Biochemist: A tryptophan juts from the first helical stretch of this site on our target, a glutathione S-transferase family protein from Halomonas. Its sequence, possibly just one domain, is: MPLSSGAIWRRHLLPSSPAARAQVDQWLSFIVTEMEQPLWNQAKHKFALPTDKRVPAILPVCAWEFQRALSALERRYNGQENLVGNTFTLADLFLTHTLSWAVSMKHRLPEPLLAYRERHIQRAAMARAIEKEQAAAES

The starting design, a 90-residue helical minibinder, is: QKKDEKFEKMFAKFEEVAEKILENFAEEIESDDFDDDDEFRDKFIKLLEKVHEKFTKLVKEFFKEFSDDDDVESMVFFFERMFLRFLLLQ

The predicted pose of the binder on its target:
């Protein structure tokens, strides 16, 4: 079936139910805007801009803004394993990535979000082990 | 000015590596018959881990002055997020 790569991942990483899809979209909107923007600015002004374009004074503001976003996330997160339904979706992918990025940027995470991140990191490690076993069995 | 040229070469190299990884992935998923969403999701996670590994090598090559492993990881996540945006908005 000659589908674009975008159409293929959307079919498998997004739920088919309109209500569940709307929940994924709500999570993605929050993650991409409220959580990621302080991290983008932190990375840009610390590393990813030419030195003469950096404004170091905004770095403490980025940290403050990210902590506000974490507080808002913590109010929305109810301890569930997956953000939407019982399956891994694009929302879990983006949140796990964003939390991992935040840890690398020296942000402290609340315990429930640390646990959420750890579960999804462990899921990725288990997927690697399963694929290695399948490849070895087929060679 | 040399710093500007360094960033241009770095971004071009990241784009080159990303495009090659995506081409290989597109061939892989087009040749497979995915009836199981979990199988596709595991392959997609593996794709992102491969991107992370390749981008780590590139960041270390272009930013040898980084003495903090967390600084390396932060730049890797920065480029991964650009990669994810490109992939998912296609």
């Amino acid at each position: 079936m000659p589908l674009s790569s975008g159409a293929i991942w959307r079919r498998h990483l997004l739920p088919s139910s309109p209500a569940a899809r709307a929940q994924v979209d709500q999570w993605l909107s929050f993650i991409v805007t409220e959580m990621e923007q302080p991290l983008w600015n932190q990375a840009k002004h610390k590393f990813a801009l030419p030195t003469d374009k950096r404004v170091p004074a905004i770095l403490p503001v980025c940290a403050w803004e990210f902590q506000r976003a974490l507080s808002a996330l913590e109010r929305r997160y109810n301890g569930q394993e997956n953000l939407v339904g019982n399956t891994f979706t694009l929302a879990d992918l983006f949140l796990t990535h964003t939390l991992s990025w935040a840890v690398s940027m020296k942000h402290r995470l609340p315990e429930p979000l640390l646990a959420y991140r750890e579960r999804h990191i462990q899921r990725a490690a288990m997927a690697r082990a399963i694929e290695k076993e399948q490849a070895a069995a087929e060679s | 000015q040399k710093k500007d040229e360094k960033f241009e070469k770095m971004f071009a190299k990241f784009e080159e590596v990303a495009e090659k990884i995506l081409e290989n992935f597109a061939e892989e998923i087009e040749s497979d018959d995915f009836d199981d969403d979990d199988e596709f999701r595991d392959k997609f996670i593996k794709l992102l881990e491969k991107v992370h590994e390749k981008f780590t090598k590139l960041v270390k090559e272009f930013f040898k002055e980084f003495s903090d492993d967390d600084d390396v990881e932060s730049m890797v996540f920065f480029f991964e997020r650009m990669f994810l945006r490109f992939l998912l908005l296609q």

Structural biologist: That is the target's Trp9, and the site extends past its Trp40 and Trp101. Every structure and binding verdict here comes from prediction rather than measurement.

Biochemist: Does S74Q, in the binder's third helix, hurt or help binding?

Structural biologist: It is predicted to help. Ser74 hydrogen-bonds to the target's Trp101 and Ser104. Glutamine gives up the Trp101 bond, keeps one to the Ser104 backbone and reaches the target's Lys46. Its longer polar arm plausibly bridges this spot better, though the pose also shifts. This becomes the baseline.

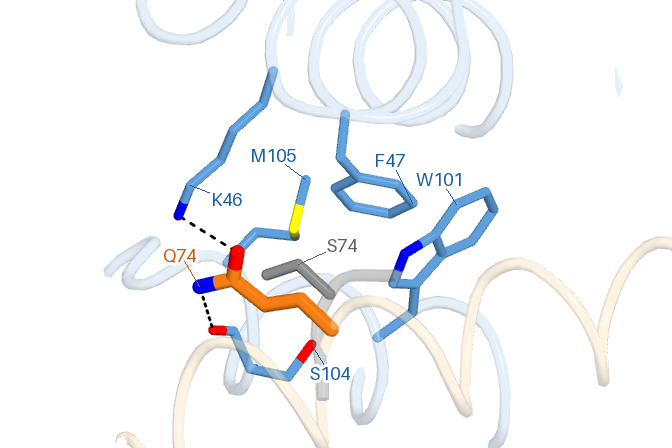
S74Q near the target's Lys46 and Ser104, with the old side chain gray, the new one orange and target residues blue. Only one of the repeated predictions is pictured each time, with dashes for its possible hydrogen bonds; the text follows the consensus of the predictions, so the two can differ.

Biochemist: How does A26L/D37A compare with that baseline?

Structural biologist: It probably matches it. In the first helix, leucine only grazes the target's Trp9, as alanine does. In the second, Ala37 forfeits aspartate's hydrogen bond to the target's His12, which seems dispensable here. The baseline stays.

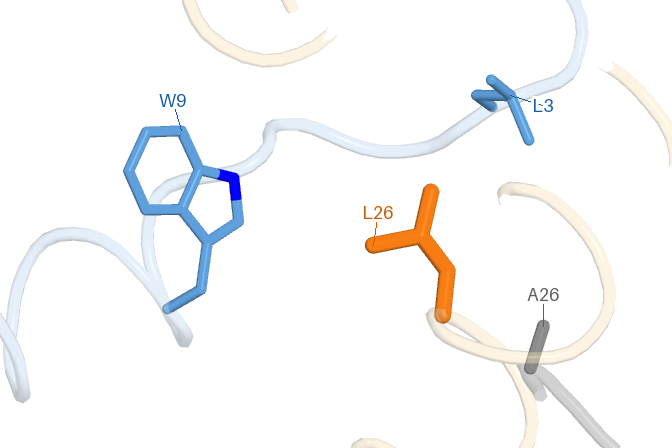
A26L beside the target's Leu3 and Trp9.

Biochemist: Would R81K/L88I hurt how the binder sticks?

Structural biologist: No, likely no real effect. Lysine preserves Arg81's salt bridge to the target's Glu36 and still lies against its Trp40 and Trp101. Isoleucine, like Leu88, touches the target's Leu90 and Phe94. Both third-helix swaps conserve the chemistry, and neither is kept.

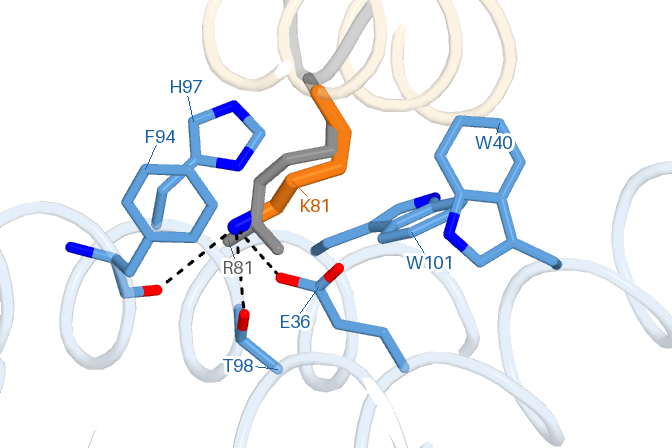
R81K among the target's Glu36, Trp40 and Trp101.

Biochemist: Following R41E, in the second helix, how does the binder compare?

Structural biologist: It is predicted to bind comparably. Arg41 only skims the target's His12, Leu13 and Phe88, while glutamate finds a salt bridge to the target's Arg123. An exposed ion pair may gain little over contact with water. The baseline holds.

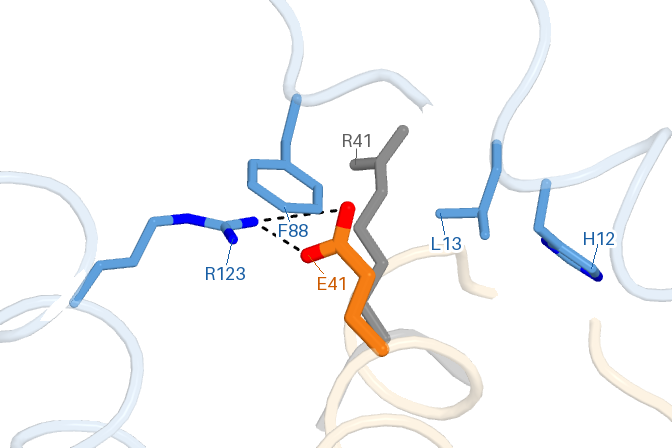
R41E with the target's His12, Phe88 and Arg123.

Biochemist: In your opinion, does L84D push affinity up or down?

Structural biologist: Sharply down, in the prediction. Leu84, in the third helix, rests against the target's His97. Aspartate hydrogen-bonds to that histidine, but sits by the target's oily Phe94 and negative Glu36, and the pose shifts. Burying a charge near a like charge probably costs far more than the bond repays.

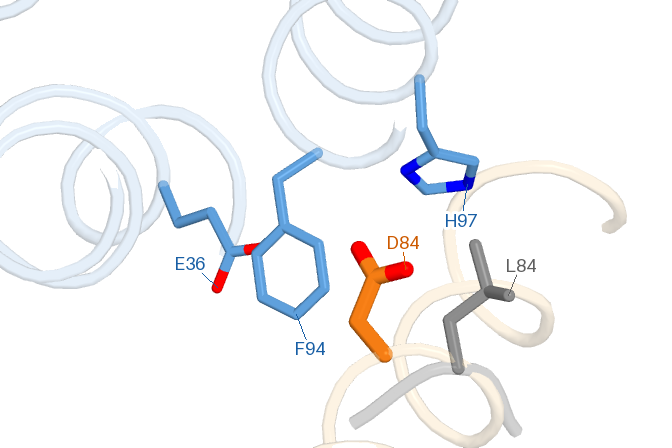
L84D near the target's Glu36, Phe94 and His97.

Biochemist: Tell me whether E73R/F77Y hurts or helps.

Structural biologist: Neither, by the prediction. Position 73 touches the target's Ser104 with either charge. Tyrosine covers the same target residues as Phe77: His97, Ser100, Trp101 and Ser104. The ring apparently tolerates a hydroxyl, and the baseline stands.

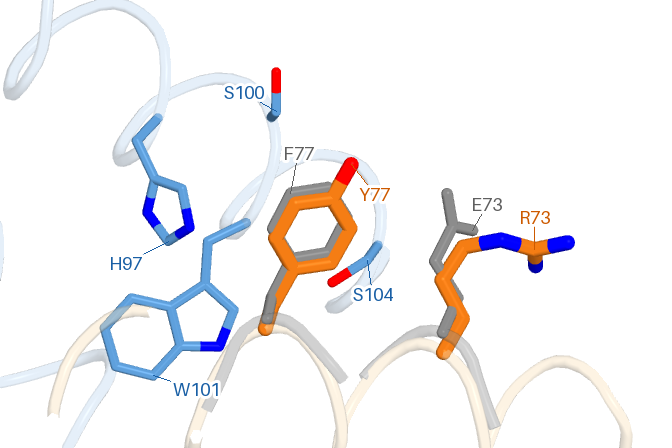
E73R/F77Y against the target's His97, Trp101 and Ser104.

Biochemist: How do you rate Q74A/F77P against the baseline?

Structural biologist: It probably underperforms by a wide margin. Alanine loses Gln74's hydrogen bonds to the target's Lys46 and Ser104. Proline retains contact with the target's His97 and Trp101 but leaves Ser100 and Ser104, and it tends to distort helices. Either swap could account for the drop.

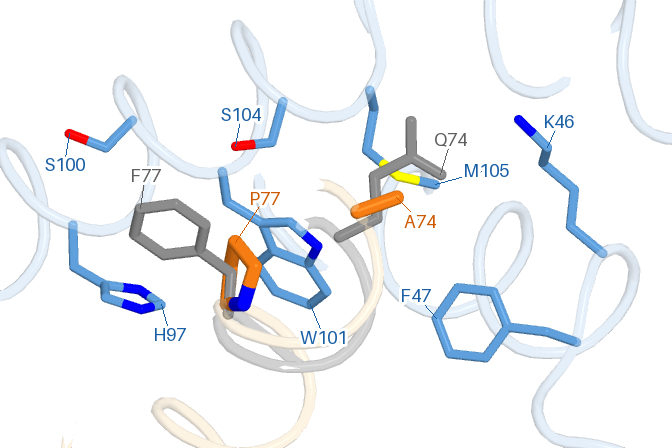
Q74A/F77P with the target's Lys46, His97, Trp101 and Ser104.

Biochemist: Would E49V/Q90N hurt binding?

Structural biologist: No, it should help, actually. In the baseline, second-helix Glu49 touches the target's Ala125 without a salt bridge; valine settles against Ala124 and Arg128, perhaps suiting their nonpolar parts. At the binder's tail, Gln90 hardly reaches the target's Leu3, whereas asparagine meets Trp9 and makes a backbone-to-backbone hydrogen bond with Ala7. The pose shifts too, so credit can't be divided. Both swaps enter the baseline.

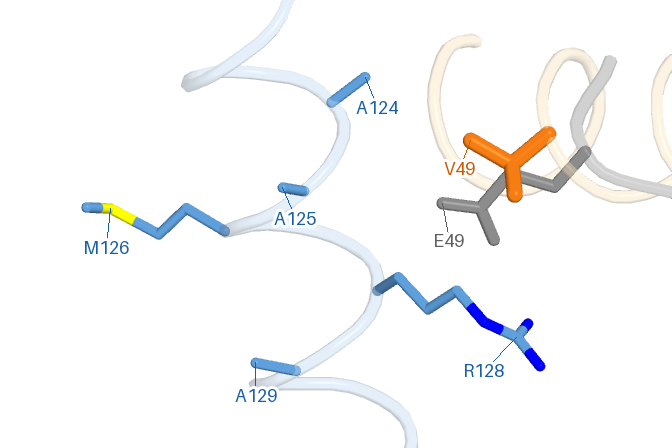
E49V beside the target's Ala124, Ala125 and Arg128.

Biochemist: With K3Y, in the first helix, how does binding compare?

Structural biologist: It comes out about level in the prediction. Lys3 has no lasting contact, and tyrosine hydrogen-bonds to the backbone of the target's Phe47. Contact with the target's Ala48 and Ile8 slips elsewhere, possibly cancelling any gain. The baseline is unchanged.

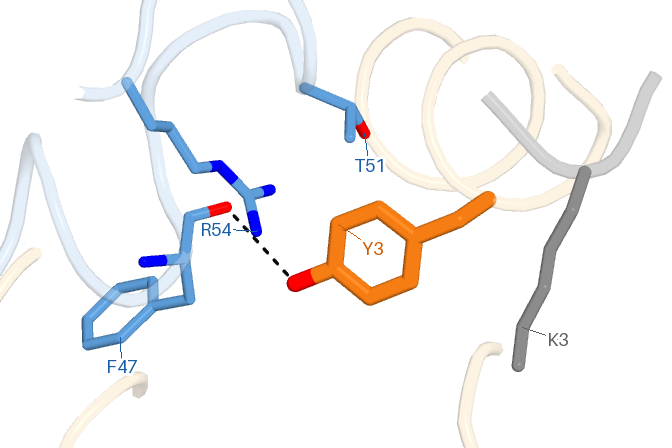
K3Y near the target's Phe47 and Thr51, with the old binder laid onto the new pose.

Biochemist: Which way does F40M/F86K move affinity?

Structural biologist: Down, as modelled. Phe40, in the second helix, spans the target's Ile8, Trp9, His12 and Leu13; methionine keeps only His12. Phe86, in the third, leans on Trp9, which lysine abandons. Uncovering this hydrophobic patch is the likely cost, though the swaps can't be separated.

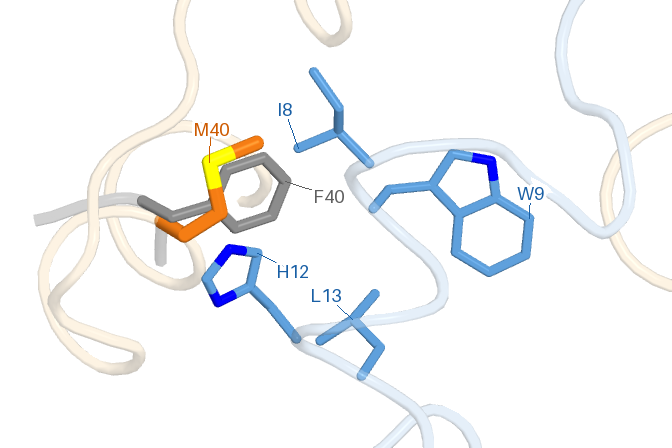
F40M with the target's Ile8, Trp9, His12 and Leu13.

Biochemist: Does I29F/L87N help or hurt?

Structural biologist: It is expected to hurt. First-helix Ile29 fits against the target's Ile8 and Trp9, but the bulkier phenylalanine only brushes Ile8. Asparagine loses Leu87's packing and backbone hydrogen bond with Trp9. Both retreat from that tryptophan, which may explain the result.

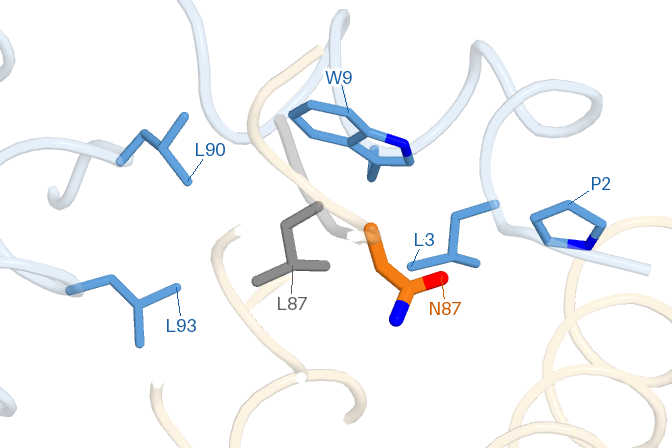
L87N near the target's Leu3 and Trp9.

Biochemist: How does E8M/D37N measure up?

Structural biologist: It probably falls short of the baseline. Glu8, in the first helix, touches the target's Pro50, while methionine finds no stable partner. Asn37 loses the hydrogen bond to the target's His12. That bond went without penalty in A26L/D37A, on an earlier baseline, so its loss is a doubtful explanation.

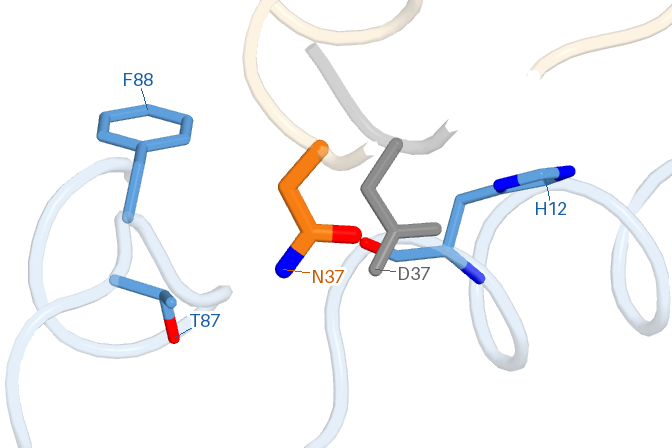
D37N by the target's His12, Thr87 and Phe88.

Biochemist: Would Q74R weaken the binder's hold?

Structural biologist: Yes, it's predicted to. Arginine still touches the target's Ser104 and Met105 and adds Phe47, but it loses glutamine's hydrogen bonds and puts a positive charge beside the target's Lys46. Length alone seems insufficient here, and Gln74 stays.

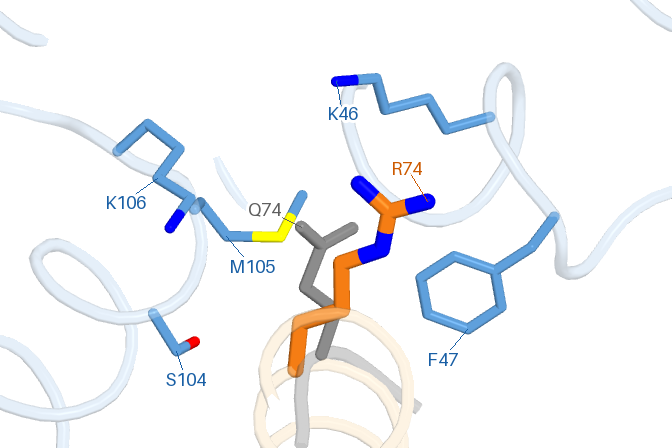
Q74R near the target's Lys46, Phe47 and Ser104.

Biochemist: After I29E/F44I, where does the binder stand?

Structural biologist: It is predicted to bind worse than the baseline. Glu29 keeps the target's Ile8 but loses Trp9, bringing charge to a greasy surface. In the second helix, Phe44 reaches the target's Trp9, Leu13 and Leu93, and the shorter isoleucine misses Leu93. Either change could be responsible.

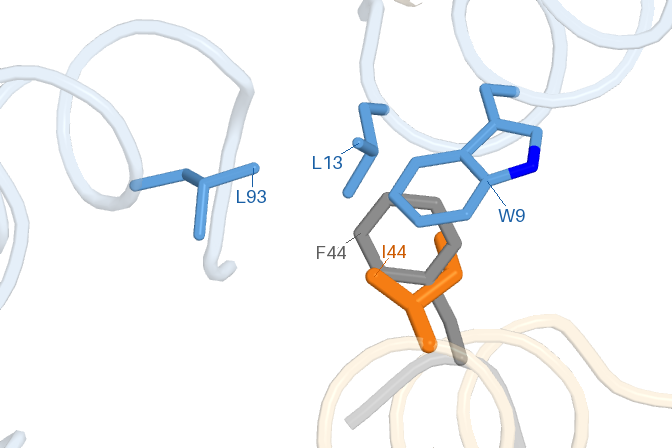
F44I with the target's Trp9, Leu13 and Leu93.

Biochemist: What's your view of K3Y/L48Y: affinity up or down?

Structural biologist: Up, in the prediction. Second-helix Leu48 scarcely reaches the target's Leu93, and tyrosine lies against it. Tyr3 now touches the target's Thr51, where lysine has no partner. Since K3Y alone makes little difference on this baseline, the larger ring at 48 probably supplies the gain, alone or together with Tyr3. Both are carried forward.

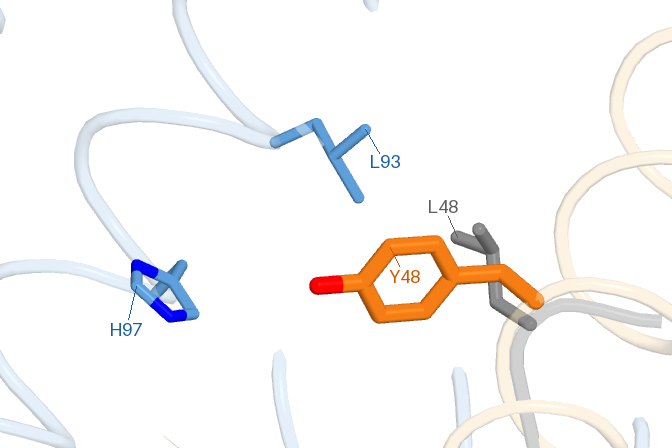
L48Y beside the target's Leu93 and His97.

Biochemist: Say whether M75I, in the third helix, hurts or helps.

Structural biologist: It hurts badly, as computed. Both side chains touch the target's Phe47, so the local contacts don't explain it. The binder's Tyr3 and Asp4 do lose their contacts with the target's Thr51. Perhaps branched isoleucine fits less easily than flexible methionine, but that is a guess.

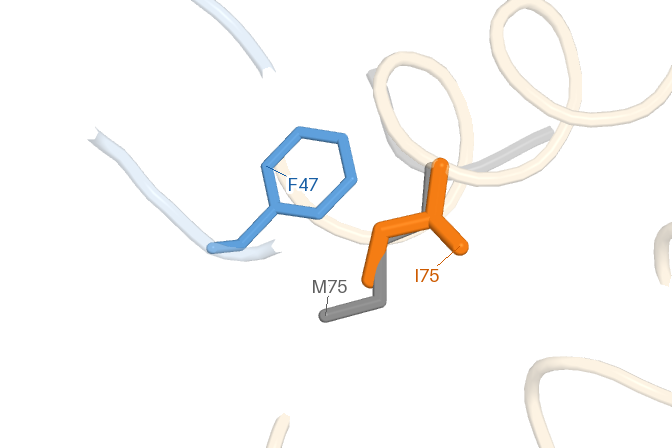
M75I against the target's Phe47.

Biochemist: How does R41E/R81G compare with the baseline?

Structural biologist: It probably underperforms. In this baseline, Arg41 hydrogen-bonds to the target's His12, Thr87 and Phe88; glutamate trades those bonds for a salt bridge to Arg123. Glycine loses Arg81's pairing with the target's Glu36 and its packing against Trp40 and Trp101. The earlier neutral R41E casts suspicion on the glycine, but Arg41 is more engaged now, so both may matter.

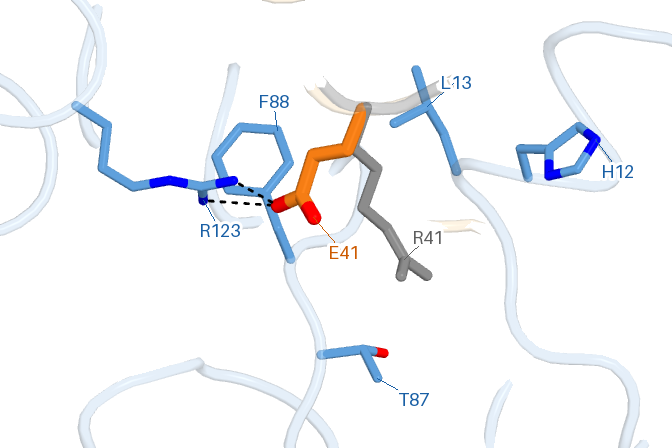
R41E among the target's His12, Thr87, Phe88 and Arg123.

Biochemist: Which design comes out best overall?

Structural biologist: The one carrying K3Y/L48Y/E49V/S74Q/Q90N, predicted with a confident interface to bind far better than the start. Its sequence is: QKYDEKFEKMFAKFEEVAEKILENFAEEIESDDFDDDDEFRDKFIKLYVKVHEKFTKLVKEFFKEFSDDDDVEQMVFFFERMFLRFLLLN

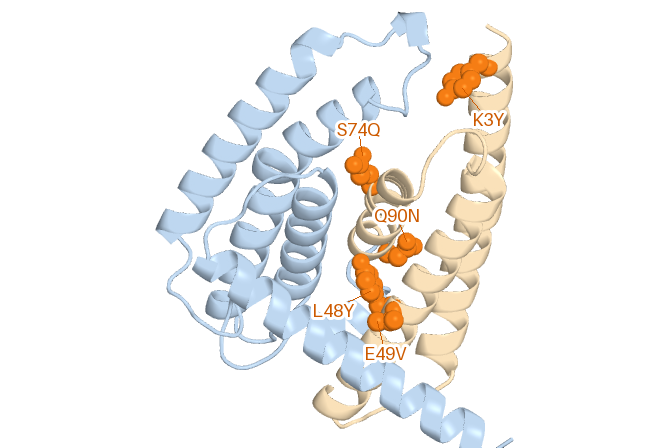
The final complex, target pale blue and binder pale orange, with side chains that differ from the start as orange spheres.

Biochemist: So what does this target want from a binder?

Structural biologist: The predictions favor broad hydrophobic cover of the target's Ile8, Trp9, Leu13 and Leu93, supplied by the binder's Ile29, Phe40, Phe44, Tyr48, Phe86 and Leu87. Val49 and Asn90 are favored as a pair. Much of this evidence comes from double swaps, so individual shares are uncertain.

Along the binder's third helix, they favor neutral, hydrogen-bonding glutamine at 74 facing the target's Lys46, methionine at 75, an aromatic ring at 77, a long positive side chain at 81 for the target's Glu36, and leucine at 84. Phe78 also sits between the target's Trp40 and Trp101, though no variant tests it.

They disfavor like charges at binder positions 74 and 84, isoleucine at 75, variants putting proline at 77 or glycine at 81, and swaps that pull hydrophobic side chains away from the target's Trp9.